User: What chemical problem does this site on the transcriptional regulator SarZ pose?

Advisor: A binder has to cover a hydrophobic patch while accommodating the charges around it, mostly arginines and lysines on helices, plus a glutamate on a loop. All structures here are computed, and each effect comes from comparing predicted interfaces rather than from measurement.

User: Here is the target: MNEDFKQVNDQLVRVFNDILTIEETELKKSEFKDLSIKEMHTIEAIGLHDTKTTSEVAKNLSITVGTLTVAINNLVKKNYVERVRSKEDRRVVMLKLTNRGRLCYRVHQNFHKKMVEAALTDMGDEEKQALIKGLGSLHEFLKEFY

And the starting minibinder: VSNVTEADRRRARRLARKYLEAKAKGKNGRKVVSLDELAEVVDIFLAADDEDEADDVLDAIQQ

Structure prediction before any mutation:
Amino acid sequence: MNEDFKQVNDQLVRVFNDILTIEETELKKSEFKDLSIKEMHTIEAIGLHDTKTTSEVAKNLSITVGTLTVAINNLVKKNYVERVRSKEDRRVVMLKLTNRGRLCYRVHQNFHKKMVEAALTDMGDEEKQALIKGLGSLHEFLKEFY
Amino acid sequence: VSNVTEADRRRARRLARKYLEAKAKGKNGRKVVSLDELAEVVDIFLAADDEDEADDVLDAIQQ
């Protein structure tokens, strides 16, 4: 592996692991310490004002419906998520956030906003656009693995 | 559509102040103001365009 490839690889692995560690640390410091990081990501996948099927949420998280159902049951018990009937087909059960779930969503979004703002504070516009483009290209490449 | 009254805003400010004061003293703010009440407070502040007040509550919840 040449020096540039090693640097990119090392930075990607480090940044990814750091983000996950920071997210879990901040969640456990917050008023939502009863939630796991997986439960928090499930709340994000449902969306602030959306209703979604279990299948839609499972697809967005790249997990099985069975795995997601365990997380949803716990979130319903903790009053972060509720099951509602679809307006289009009342036989279909949908997922939505409760008021508590929406608060959790907003707190988590606020954390990410402030973290990104701090990380990018000293970047010029050209640096930001290069970062956006590079991350976008990587994301499109990684989508080929799903 | 949210129709936020001045009475709603006053209540939200009282609850927010109560929560923030408890947190500043190192106390369990959730015993003083429930998460469901905090959710209402943030919704009221955002509907009223009181973004700084909403941010203060969100920041305190994260700590």

The first trial makes V42W and L58W in the binder. What happens?

Advisor: It ranks far lower. In the starting design, V42 on helix 2 touches target L103, and L58 on helix 3 lies against target R106, V107 and N110. The variant has no reliable placement, perhaps because the tryptophans are too bulky.

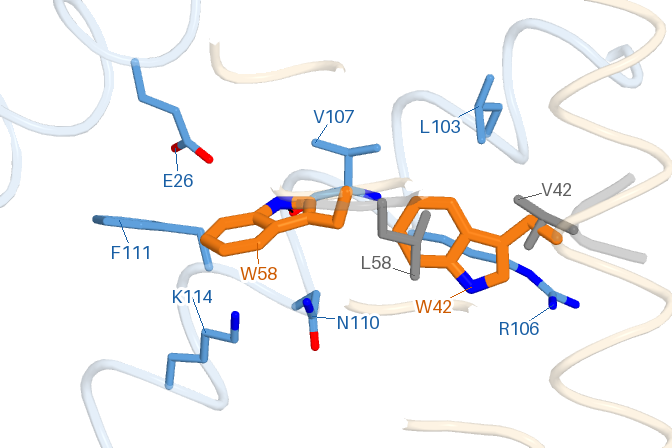
L58W and V42W near target L103, R106, V107 and N110, with old side chains gray, new ones orange and target residues blue. The close-ups each come from a single predicted structure, whose polar contacts are dashed; only those that persist from model to model count as bonds in the text.

User: What about L58D with Q62W?

Advisor: That is a poorer predicted binder. D58 forms a salt bridge with target R106 and keeps V107, but loses N110. W62, also on helix 3, spreads across target residues including F32, M40 and F111, giving up glutamine's hydrogen bond to N110. More contact need not mean a better fit.

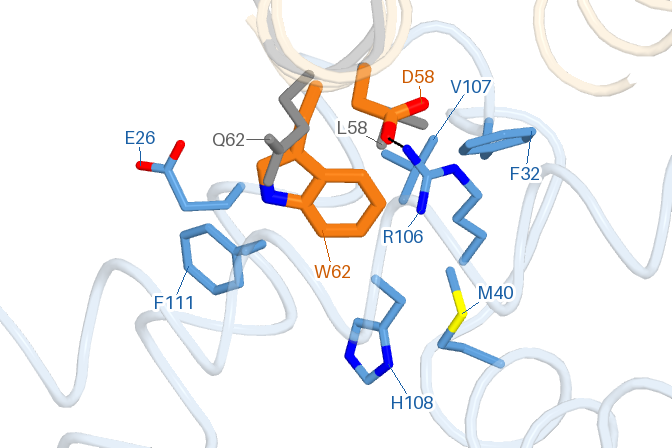
Q62W and L58D near target F32, M40, R106, V107 and F111.

User: And A39L with L58Y?

Advisor: The modelled interaction gets weaker. Y58 keeps leucine's partners, and L39 on helix 2 adds target R102 to N99 and L103. Among other shifts, binder D36 loses its salt bridge to target R100 and V42 leaves L103, so the larger side chains may displace helix 2.

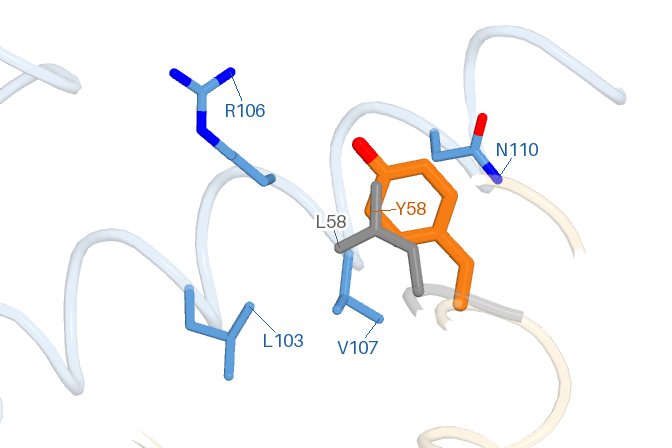
L58Y near target L103, R106, V107 and N110.

User: How do Y19H and I61L fare?

Advisor: They rank far below the start, still the running best. Y19 on helix 1 rests against and hydrogen-bonds to target E31. I61 on helix 3 makes a backbone hydrogen bond with E31 and touches F32, L103 and V107. The variant's placement is too uncertain to show which change matters.

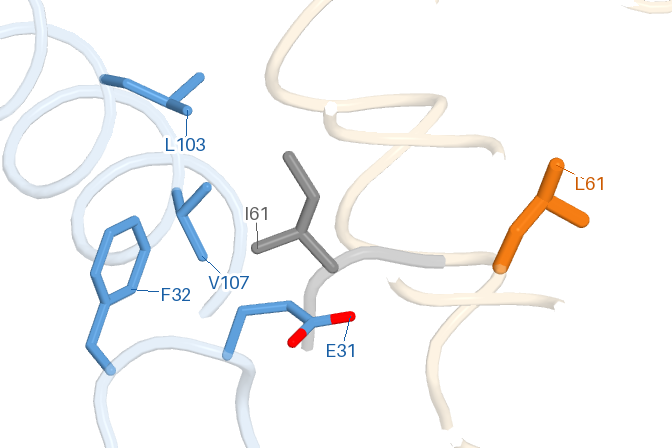
I61L overlaid on the earlier pose, near target E31, F32, L103 and V107.

User: What do A22V and I61A do?

Advisor: They give a better predicted binder, which becomes the running best. A61 sheds isoleucine's hydrophobic contacts but keeps the backbone bond to target E31, while binder R30 gains a salt bridge to E31 and L35 now touches it. Position 22 on helix 1 has no steady target contact either way. The pair may let the binder settle against the target's loop.

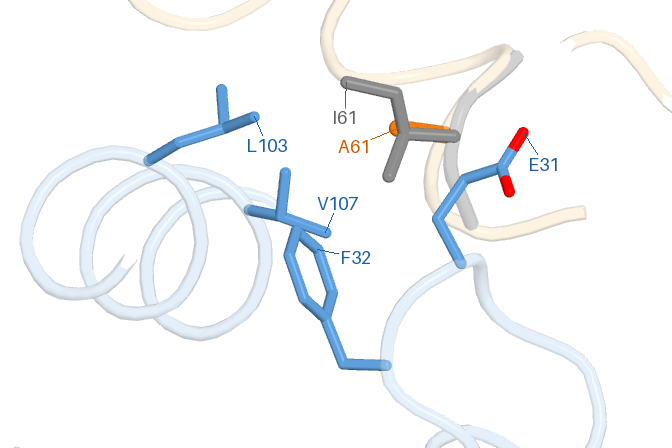
I61A near target E31, F32, L103 and V107.

User: Then R30Q with A39G?

Advisor: The modelled interaction gets stronger, and both mutations carry forward. In a binder loop, Q30 replaces arginine's salt bridge, packing and hydrogen bond to the backbone of target E31 with a hydrogen bond to that residue. G39 only grazes target N99 and L103, yet binder L35 reaches L103 and D43 gains a salt bridge to R102. Removing the methyl group may let helix 2 sit closer, though neither mutation is tested alone.

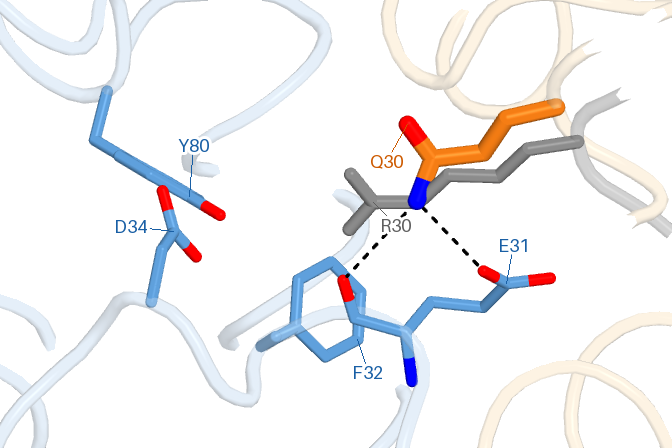
R30Q near target E31, F32, D34 and Y80.

User: What comes of Y19A and V42T?

Advisor: This variant ranks far lower and has no dependable pose. Alanine lacks the ring and hydroxyl that meet target E31, and threonine puts a polar group where valine touches target L103. Either could be costly.

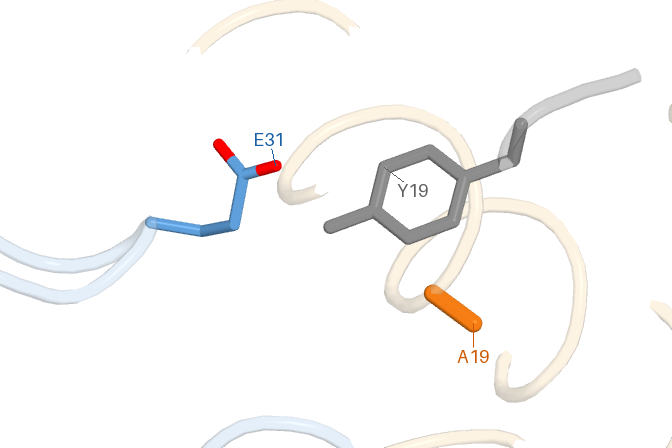
Y19A overlaid on the earlier pose, near target E31.

User: And L58M with D59E?

Advisor: The ranking is about the same, so neither is kept. M58 covers target R106, V107 and N110 as leucine does, plausibly because it is similarly hydrophobic and flexible enough to fit. E59 on helix 3 retains the salt bridge to target K114 but drops the hydrogen bond to N110.

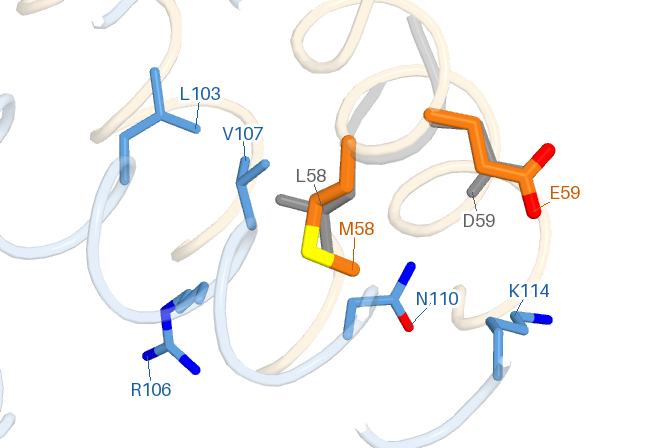
L58M and D59E near target R106, V107, N110 and K114.

User: How about D43E and D50E?

Advisor: The pair ranks higher and becomes the running best. On helix 2, D43 forms salt bridges with target R102 and R106; the longer E43 keeps the R106 bridge and lies against R102 instead. Binder L35 loses target L103, and loop position 50 has no steady contact before or after. Glutamate's reach or greater helix preference at 43 may help, but the contacts don't settle it.

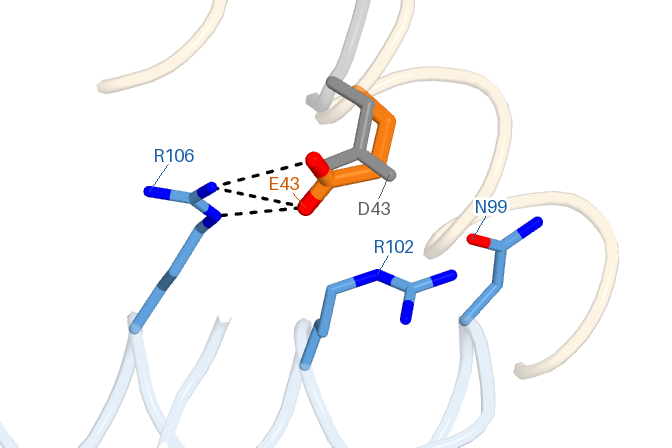
D43E near target N99, R102 and R106.

User: What happens with V42D and L58E?

Advisor: The result is a far poorer predicted binder, with no trustworthy placement. V42 and L58 cover target L103 and V107, and burying carboxylates there would probably cost more than pairing with nearby R106 could repay.

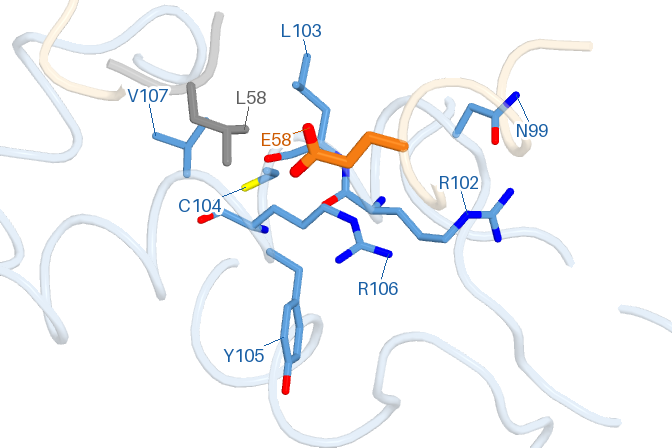
L58E overlaid on the earlier pose, near target R102, L103, R106 and V107.

User: And K27L with D59S?

Advisor: The modelled interaction is essentially unchanged, and the running best stays. Loop position 27 has no steady target contact with either side chain. S59 trades aspartate's salt bridge to target K114 for a hydrogen bond and loses N110.

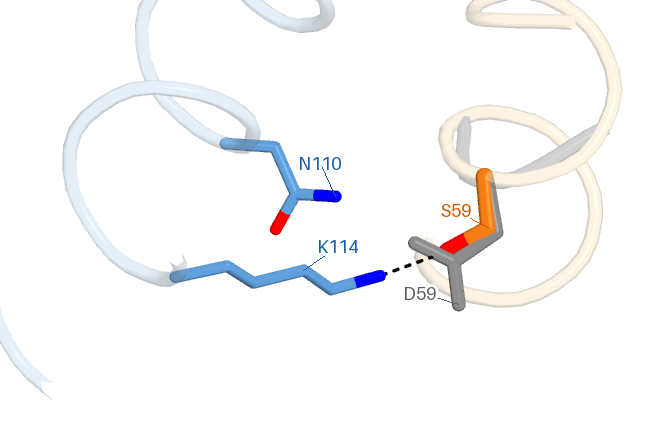
D59S near target N110 and K114.

User: What if D59S comes with K18A?

Advisor: It ranks about level too, and is not kept. Position 18 on helix 1 makes no lasting target contact, and S59 again hydrogen-bonds to target K114. The charge at 59 seems dispensable.

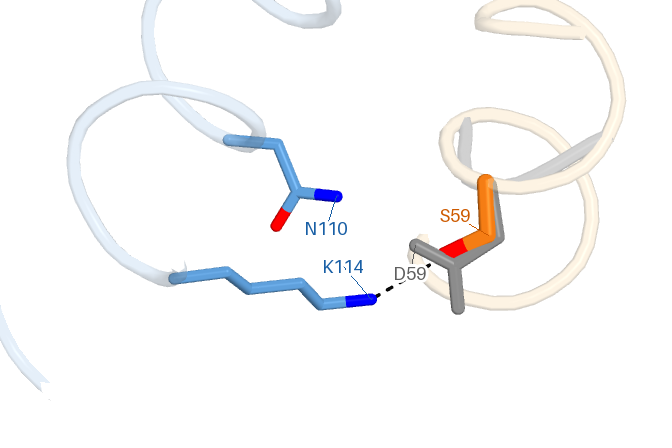
D59S beside target N110 and K114.

User: How do L35I and E43D fare?

Advisor: The modelled interaction gets much weaker. On helix 2, L35 touches target E31, F32 and R100, whereas I35 misses F32. D43 regains its bridge to R102 alongside R106, and binder Q30 now leans on E31. The reversal at 43 may account for part of the drop, and isoleucine's branching near the backbone may fit poorly beside F32.

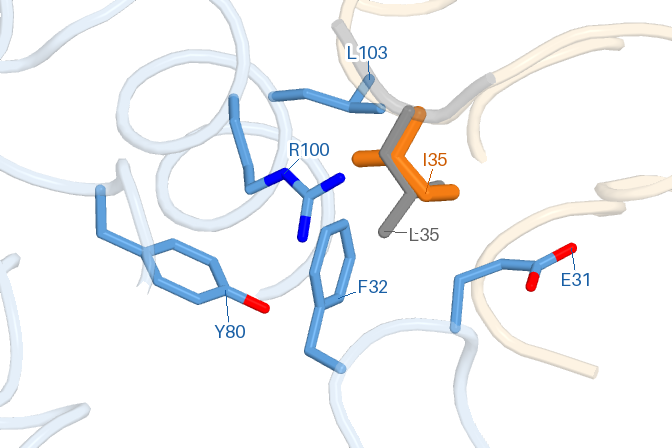
L35I near target E31, F32, Y80, R100 and L103.

User: What about D55N with D59S?

Advisor: The ranking hardly moves, so the running best stands. Position 55 on helix 3 has no steady target contact either way. S59 now only brushes target N110 and K114, and binder Q62 loses F111, suggesting that this edge of the interface is forgiving.

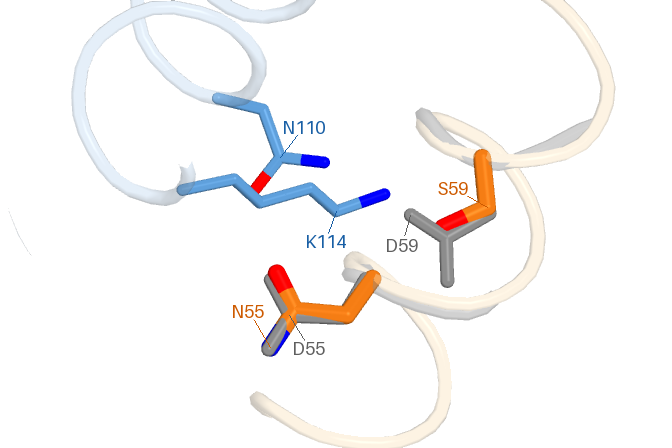
D59S and D55N near target N110 and K114.

User: And V41A with E53S?

Advisor: It is a comparable predicted binder, and neither mutation is kept. Position 41 on helix 2 and position 53 on helix 3 have no consistent contact with the target before or after.

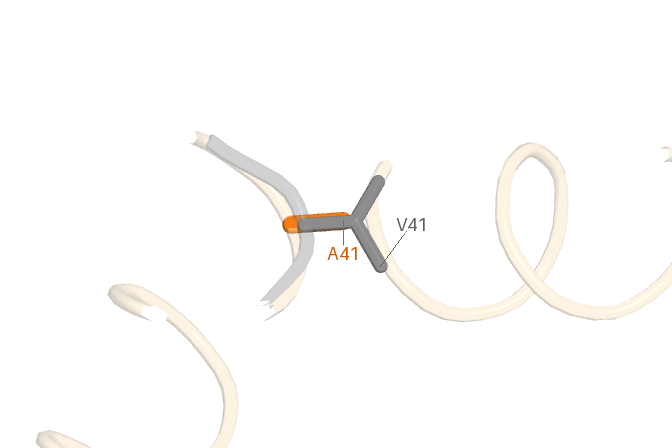
V41A, with no target residue close enough to be drawn.

User: What do Y19D and L58M do?

Advisor: The variant ranks far lower and cannot be placed reliably. Methionine, replacing the leucine against target R106 and V107, is tolerated in an earlier trial, so suspicion falls on Y19D. It removes the ring and puts a negative charge near target E31, which it probably repels.

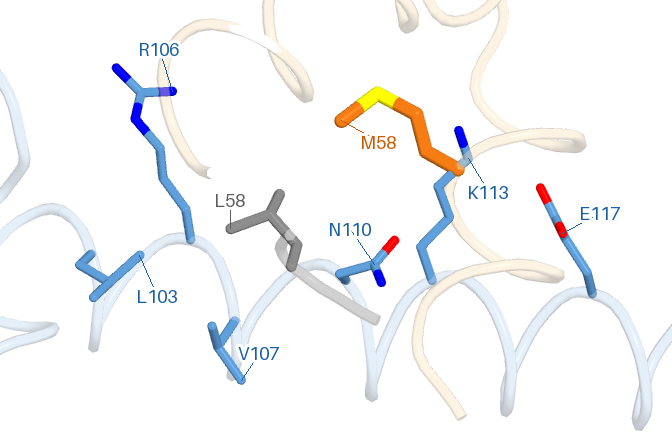
L58M overlaid on the earlier pose, near target L103, R106, V107 and N110.

User: Which design is best overall?

Advisor: The one carrying A22V, I61A, R30Q, A39G, D43E and D50E. It is a far better predicted binder than the start, with a confidently modelled interface.

Its sequence is: VSNVTEADRRRARRLARKYLEVKAKGKNGQKVVSLDELGEVVEIFLAADEEDEADDVLDAAQQ

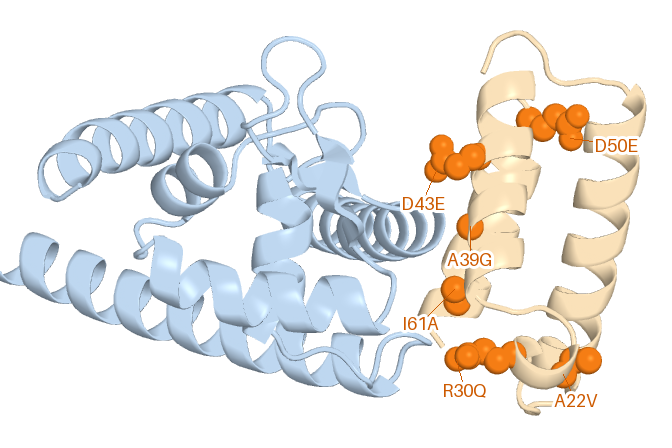
The final complex, with the target pale blue, the binder pale orange and side chains that differ from the start as orange spheres.

User: So what does this target want from a binder?

Advisor: The predictions favor surrounding target E31 with binder Y19, K23, Q30 and the backbone of A61. They favor moderately sized hydrophobic side chains over target F32, L103 and V107: leucine at 35 and 38, valine at 42, and leucine or methionine at 58, with Q62 alongside. Binder D36 and E43 supply acids for target R100 and R106, and L46 also rests against R106. Small residues suit 39 and 61, while 59 accepts aspartate, glutamate or serine.

They disfavor replacing Y19, putting bulky or polar groups at 42, placing aromatics or acids at 58, and possibly isoleucine at 35. Because the mutations come in pairs, each of these preferences is an inference.